Predicted effects of mutations in a nanobody against a cytochrome c7-like protein

The target was a cytochrome c7-like domain-containing protein from an Acidobacteriota bacterium. The site comprised helical residues D92, K109, V110, T113, C114, Q116 and V117, with loop residues G87, M88, H89, V95, D98, R104 and I118. All structures and effects reported here were computed, and none rests on a binding measurement.

Target sequence: MLRQQHNLGYGLALAATSVLLWGLLKGRGPNYDPAAQSGPQEPGATSGVFTPAHPSLADAWRDFFNRRPAPEQPIAYTHKVHLVKVGMHCTDCHVGADTGPDARIPGVKVCMTCHQVIATDKPEIKKLAAYLQRGEEIPWQRVYGFTALAHLKFNHAPHIRASVDCKVCHGDMTQVTVAARSVDITMGFCIDCHKAKNASIDCTVCHF

Starting nanobody: EVQLVESGGGLVQAGGSLRLSCVASGITSPGSPMAWYRQPPGNERDWVATILRRGTLYADSVKGRFTVSRDNAKNTLYLQMNSLEPEDTATYYCWDLRYDIWGQGTLVTVSS

In silico complex, binder last:
């Protein structure tokens, strides 16, 4: 096992292989919101050696390589099973993507239409049934979104009309169990695709 | 808007057969999940059958007697009901999962 030393005069940050193996073995959590970073917050326990936004070298490495862990979801929904084995399409559940700006997250009643008789003994399905019985919706953790400061006016419908496949922006969900952000939808991402498709790159088409 | 209209209900003797139809109109998604429900007189609405893109599901009370099918080109859902029993007497409703909408129902009466 390789060890990361905090005696920083030795250039330990240059030993990327050792840092990589160490970080993989420790399995540190999500790092994209530094204010929400929940790692060891004890006085004197933190290591902010690389940046003020990353309390550990593992967190800095994950952000540098764009490797975000999947969010903890209330229900461990498996896109792969529903898309591949069941053969559902994205808009069977994410209603509104083909007609407007938003793809909605399905309500618990949608899930229970089938799960009233399928896999009823599974712990995740019992959790679904409990939400329905309480009259509550599932408190999903958002995987994709834009900060209000981006002043972005995104609309799914024109992209669907242009036959843009969902996986271009969301990744190949047929390989995914619990959803995670696998594609960085940056300004450059939008512009590169719009240039390739001869679509507008005028600032006010996307921003307000 | 999406609308569902059921038809094919009526009076039938025990042991007989009926075929219900549900025609969907408006903007639809061919092959999206749909279901049949029924409401017996004085009772709550019960699930009967669901059709998915790659399979069908049936309530235990109708397995082997009822068959759900569809014709996506006609936007029509079917329920073939065989070996009907007086307990099958109900108003039958078709339901669309995507839009969470119901038809107005068609009454089936099975006499003994």
């Amino acid at each position: 096992m390789l060890r990361q030393q905090h005696n920083l005069g030795y250039g330990l940050a240059l030993a990327a292989t050792s840092v990589l193996l160490w970080g993989l073995l420790k399995g540190r959590g999500p790092n994209y919101d530094p204010a929400a970073q929940s790692g060891p917050q004890e006085p004197g326990a933190t290591s902010g050696v690389f940046t003020p936004a990353h309390p550990s070298l593992a967190d800095a490495w994950r952000d540098f390589f764009n490797r975000r862990p999947a969010p903890e979801q209330p229900i461990a929904y498996t896109h792969k099973v529903h898309l591949v084995k069941v053969g559902m399409h994205c808009t069977d559940c994410h209603v509104g993507a083909d007609t407007g700006p938003d793809a909605r997250i399905p309500g618990v009643k949608v899930c229970m239409t089938c799960h009233q008789v399928i896999a009823t003994d599974k712990p995740e399905i019992k959790k679904l049934a409990a939400y329905l019985q309480r009259g509550e919706e599932i408190p999903w953790q958002r995987v994709y979104g834009f900060t209000a400061l981006a002043h972005l006016k995104f609309n799914h419908a024109p992209h669907i009309r242009a036959s843009v496949d969902c996986k271009v922006c969301h990744g190949d969900m047929t390989q995914v169990t619990v959803a995670a952000r696998s594609v960085d939808i940056t300004m450059g991402f939008c512009i590169d695709c719009h240039k390739a498709k001869n679509a507008s790159i005028d600032c006010t088409v996307c921003h307000f | 808007e999406v609308q569902l209209v059921e038809s094919g209900g009526g009076l039938v003797q025990a042991g007989g057969s009926l075929r219900l139809s549900c025609v969907a109109s408006g903007i639809t998604s061919p092959g999206s999940p749909m279901a049949w429900y029924r409401q017996p007189p004085g009772n709550e609405r019960d699930w009967v059958a669901t059709i998915l893109r790659r399979g069908t599901l049936y309530a235990d009370s109708v397995k082997g007697r009822f068959t759900v099918s569809r014709d996506n080109a006609k936007n029509t859902l079917y329920l073939q009901m065989n070996s009907l029993e007086p307990e099958d007497t109900a108003t039958y409703y078709c339901w669309d999962l995507r839009y969470d909408i119901w038809g107005q129902g068609t009454l089936v009466t099975v006499s003994s």

Numbering runs sequentially along each chain rather than following an antibody scheme. Each round mutated the best nanobody so far, called the parent.

Once L52F/R53Q in CDR2 and R98A in CDR3 were introduced in round 1, the nanobody became a much weaker binder by prediction. In the parent, L52 lay against target C114, while R53 and R98 formed salt bridges with target D92 and D98, respectively. The variant had no reliable pose. Removing both positive charges may have hurt, but the mutations were not tested separately.

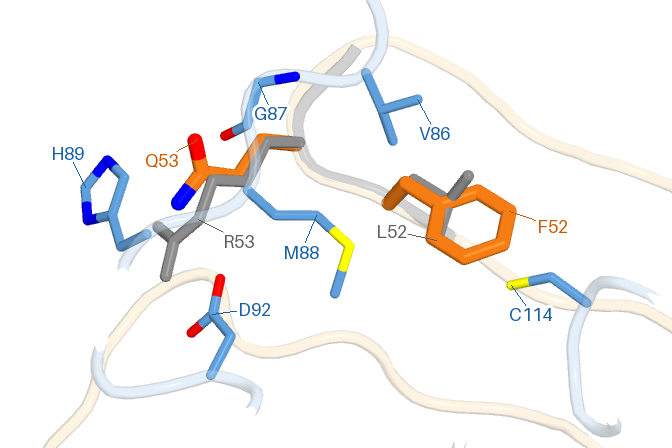
R53Q and L52F laid onto the parent's pose near target H89, D92 and C114, with old side chains gray, new ones orange and target residues blue. In every panel, a dashed line is a polar contact in that particular model; the discussion ignores those that don't recur across predictions.

With P30S in CDR1 and R54K in CDR2 in round 2, the modelled interaction was strengthened, and the variant became the parent. Position 30 made no stable contact before or after. K54 kept the arginine's contacts along target V84, V86 and G87 and added a main-chain hydrogen bond with V86. A closer fit to this loop, or the freer backbone of serine, could have helped.

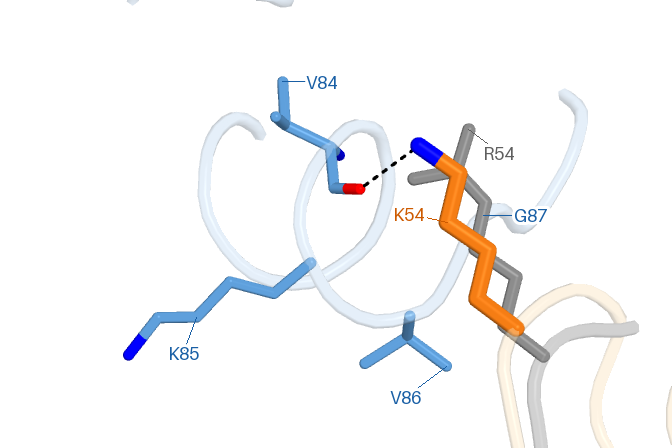
R54K beside target V84 to G87.

In round 3, the predicted effect of R53H in CDR2 was strongly unfavorable. Histidine hydrogen-bonded to target H89 and D92 and touched M88, but lost arginine's salt bridge with D92 and its hydrogen bond to the G87 backbone. The shorter, mostly neutral side chain may have been a poor substitute beside this acidic residue.

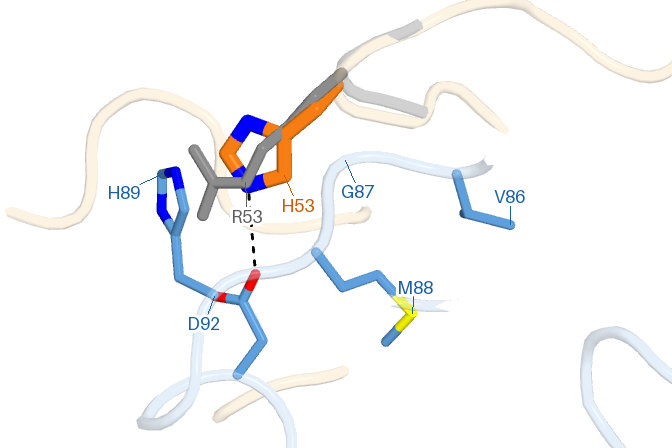
R53H with target G87, M88, H89 and D92.

When P33L in CDR1 and T50S/R53S in CDR2 were applied in round 4, predicted binding went down sharply. P33 had rested on target M88 and D92, T50 had grazed C114, and R53 had paired with D92. No dependable pose emerged. Shortening R53 was a plausible cause, though not an isolated one.

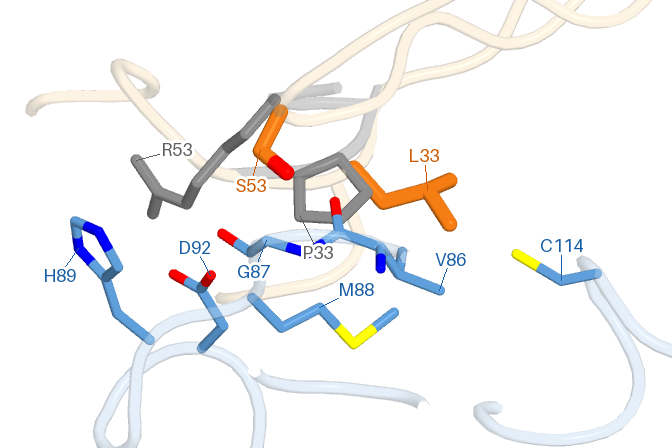
R53S and P33L laid onto the parent's pose near target M88, H89 and D92.

For G55L in CDR2 with L97N/D100E in CDR3 in round 5, the computed verdict was improvement, and all three were carried forward. L97 had offered only nonpolar contact with target D92 and V110, whereas N97 hydrogen-bonded to T113 and the V110 backbone. D100 had only brushed target K109, but the longer E100 reached V110 and the G107 backbone. Position 55 stayed clear of the target, and binder K54 lost some loop contacts. The new polar contacts may jointly have outweighed that loss.

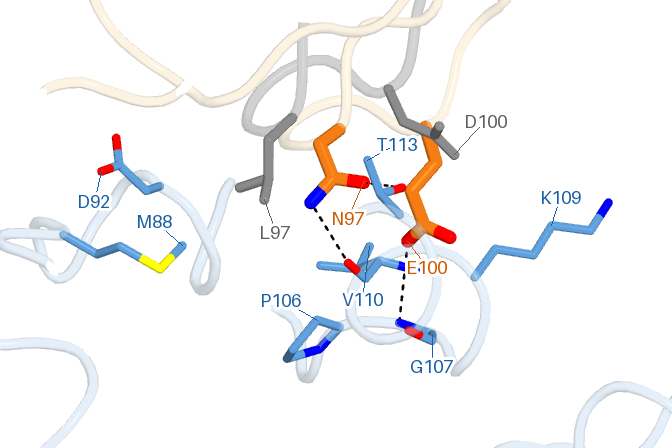
L97N and D100E among target G107, K109, V110 and T113.

Judged against this parent, the predicted hold of the round 6 variant, L52Y in CDR2 with N97W in CDR3, was far looser. Large aromatic rings replaced a leucine lying on target C114 and an asparagine bonded to V110 and T113. No credible pose was found, perhaps because of crowding or the loss of those hydrogen bonds.

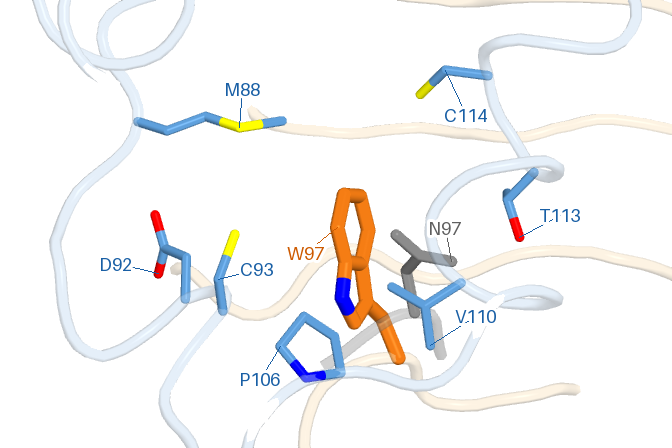
N97W near target D92, V110 and T113.

Once P33L was introduced alone in CDR1 in round 7, the nanobody was predicted to be a tighter binder and became the parent. Proline had sat on target M88 and D92, while leucine only skimmed D92, V110 and T113. The pose shifted: binder L52 moved from target C114 to M88 and D92, and binder W95 settled on T113, although hydrogen bonds to target Q116 and H89 disappeared. The gain therefore seemed to come from repositioning. This mutation had also been part of round 4, showing how a combination can conceal a useful change.

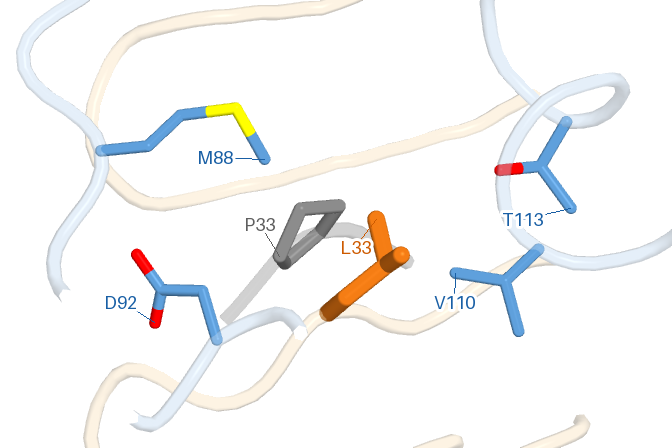
P33L with target M88, D92, V110 and T113.

After G31W in CDR1 and R53V in CDR2 were made in round 8, the modelled interaction was severely undermined. G31 had lightly touched target D92, but tryptophan found no lasting contact. V53 gave up the salt bridge and merely grazed target G87. The pose moved, and binder T50 and W95 lost interactions with target T113. Valine was probably too short to replace arginine, though either mutation could have contributed.

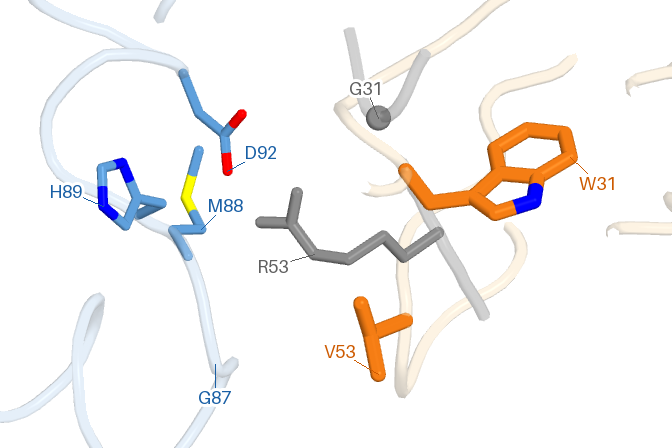
R53V and G31W near target G87, H89 and D92.

In round 9, L33N/T50K/E100Q, one mutation in each CDR, had a strongly unfavorable predicted effect. In a shifted pose, N33 lay against target D92, and K50 reached C114 and hydrogen-bonded to T113, replacing threonine's bond to that residue's backbone. E100 had by then formed a salt bridge with target R104, which neutral Q100 exchanged for contact with V95. That loss, along with weaker packing by binder W95 and N97, may explain the decline.

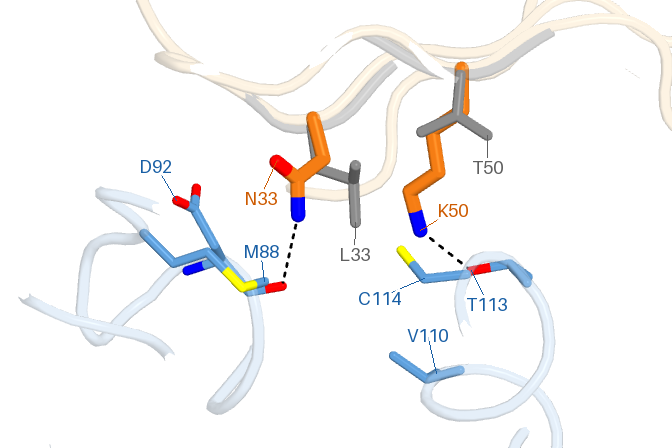
T50K and L33N near target D92, T113 and C114, with the parent laid onto the new pose.

When L52I/R53S was applied to CDR2 in round 10, predicted binding went down. Isoleucine kept leucine's contact with target M88 but not D92. Serine only brushed target V86, leaving arginine's interactions with G87, H89 and D92 unreplaced. Both changes thus withdrew contact from D92, a likely cost.

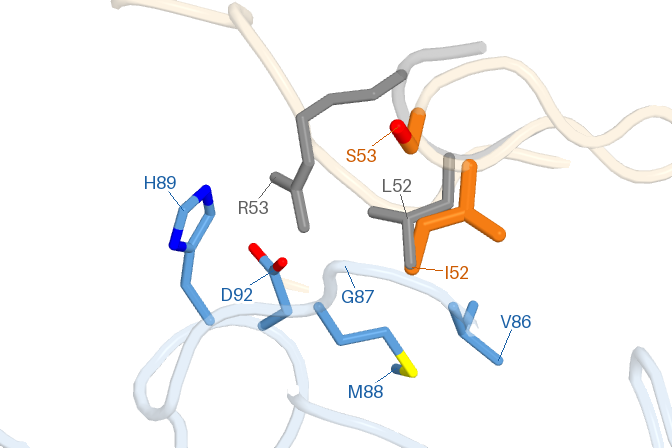
L52I and R53S beside target V86, M88, H89 and D92.

For R53F alone in round 11, the computed verdict was impairment. The ring lay against target H89 and D92 but could form neither the salt bridge nor the hydrogen bond to the G87 backbone. Packing alone appeared insufficient at this polar patch.

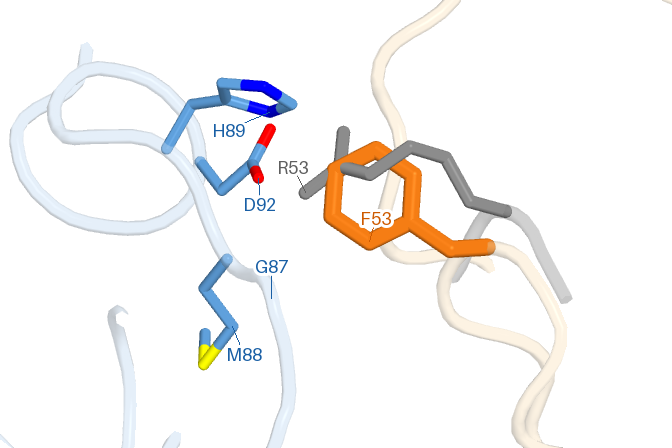
R53F with target G87, H89 and D92.

Relative to the parent, the round 12 variant, R53K/L57G in CDR2 with E100R in CDR3, had a far looser predicted hold. Lysine retained the charge at position 53, but glycine removed the side chain covering target C114, V117 and I118, and R100 placed a positive charge where glutamate had paired with target R104. Repulsion was plausible, but without a trustworthy pose the cause remained unresolved.

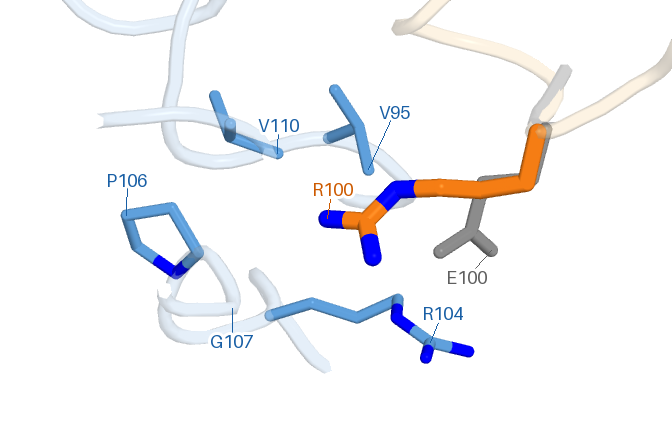
E100R laid onto the parent's pose near target V95, R104 and V110.

Once L57A was introduced in CDR2 in round 13, the nanobody was predicted to be neither a tighter nor a weaker binder, and the parent was retained. Leucine's packing on target C114, V117 and I118 gave way to glancing contact with T113, V117 and I118. Binder framework residue W47 gained packing and a hydrogen bond at target T113, which may have compensated.

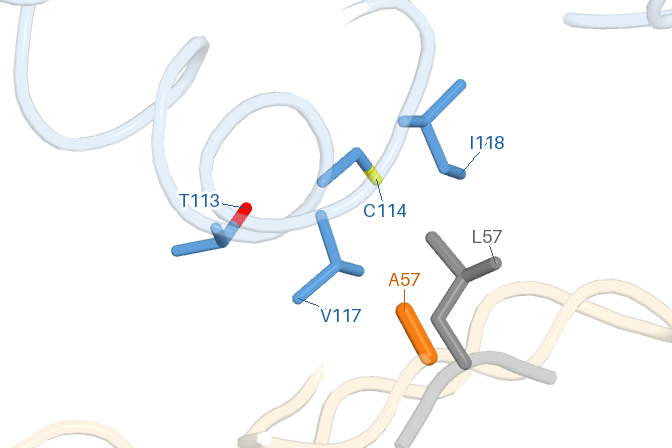
L57A with target T113, C114, V117 and I118.

With T50V in CDR2 and W95Q/R98Y in CDR3 in round 14, the modelled interaction was greatly weakened. V50 still touched target T113 but, lacking a hydroxyl, lost the bond to its backbone, and Q95 lost tryptophan's packing there. Y98 rested on target V95, which R98 had only skimmed. The pose shifted, and binder N97 and E100 lost their main contacts. Poorer anchoring at T113 was one possible cause.

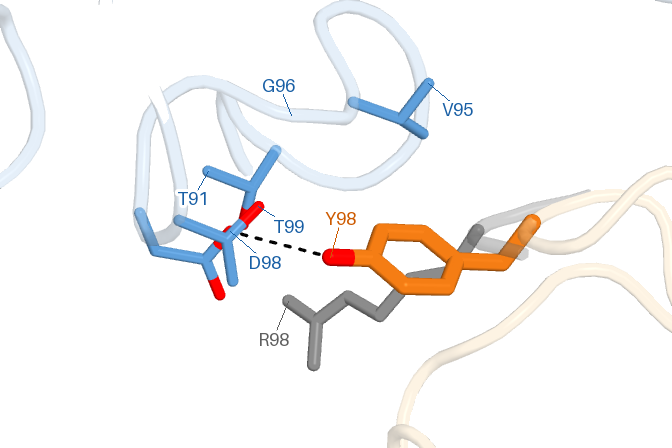
R98Y near target T91, V95 and D98.

In round 15, the predicted effect of K54R/L55S in CDR2 with E100D in CDR3 was highly unfavorable. Positions 54 and 55, previously almost free of the target, made only faint contacts around target V86 to D92. The shorter D100 lost the salt bridge with target R104 and just brushed K109. Binder R53 also lost its salt bridge as the pose moved. Side-chain reach at position 100 may have mattered, though it was not tested alone.

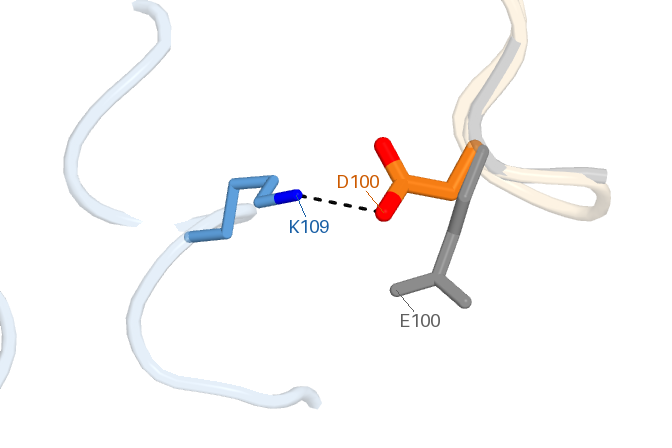
E100D beside target K109, with the parent laid onto the new pose.

When R53Y was applied in round 16, predicted binding stayed about flat, and the parent was retained. Tyrosine gave up the salt bridge but packed on target D92 and hydrogen-bonded to H89 and D92, while binder S32 gained a bond to D92. Comparison with phenylalanine suggested that the hydroxyl compensated for the lost charge. Histidine had made similar bonds in an earlier parent and fared much worse, a difference the contacts did not explain.

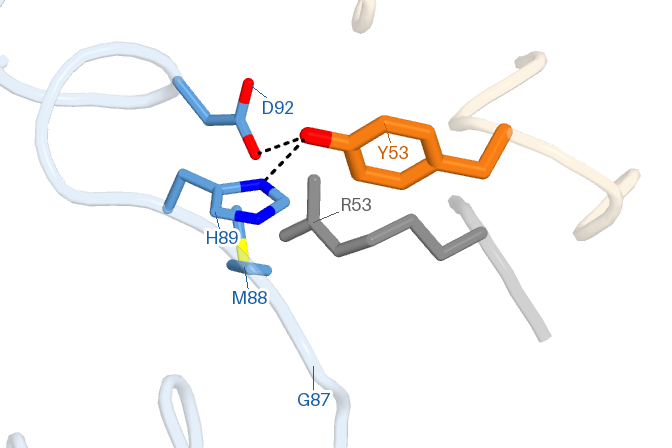
R53Y with target G87, H89 and D92.

The best design was the round 7 variant, carrying P30S/P33L/R54K/G55L/L97N/D100E. It was predicted to bind far better than the starting nanobody, with moderate confidence in the modelled interface.

Final nanobody: EVQLVESGGGLVQAGGSLRLSCVASGITSSGSLMAWYRQPPGNERDWVATILRKLTLYADSVKGRFTVSRDNAKNTLYLQMNSLEPEDTATYYCWDNRYEIWGQGTLVTVSS

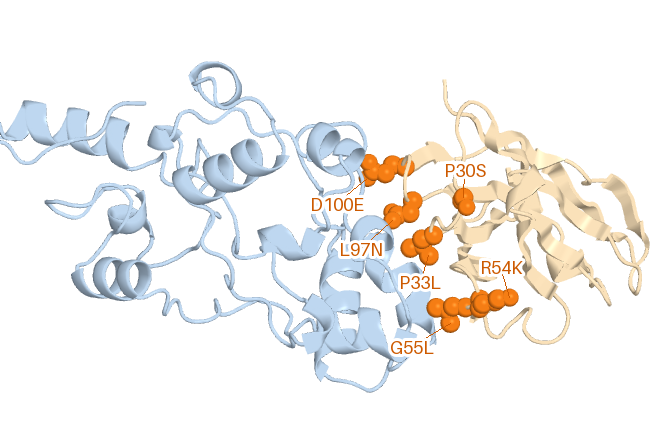
The final complex, with the target pale blue, the nanobody pale orange and side chains differing from the start as orange spheres.

Overall, the predictions favored a long side chain at binder position 53 able to make polar contacts with target D92: arginine, or about equally tyrosine, but not histidine or phenylalanine. Leucine was favored over proline at 33. Evidence from combined mutations supported L52 against target M88 and D92, T50 and W95 against T113, a compact polar N97 beside V110, and E100 reaching R104. Binder W47 and W102 completed the interface at target Q116/V117 and K109, respectively, but were never varied, while L57 tolerated alanine. Changes to avoid, seen only in combinations, were small residues at 53, aromatic rings at 52 or 97, and shortening, neutralizing or reversing the charge of E100.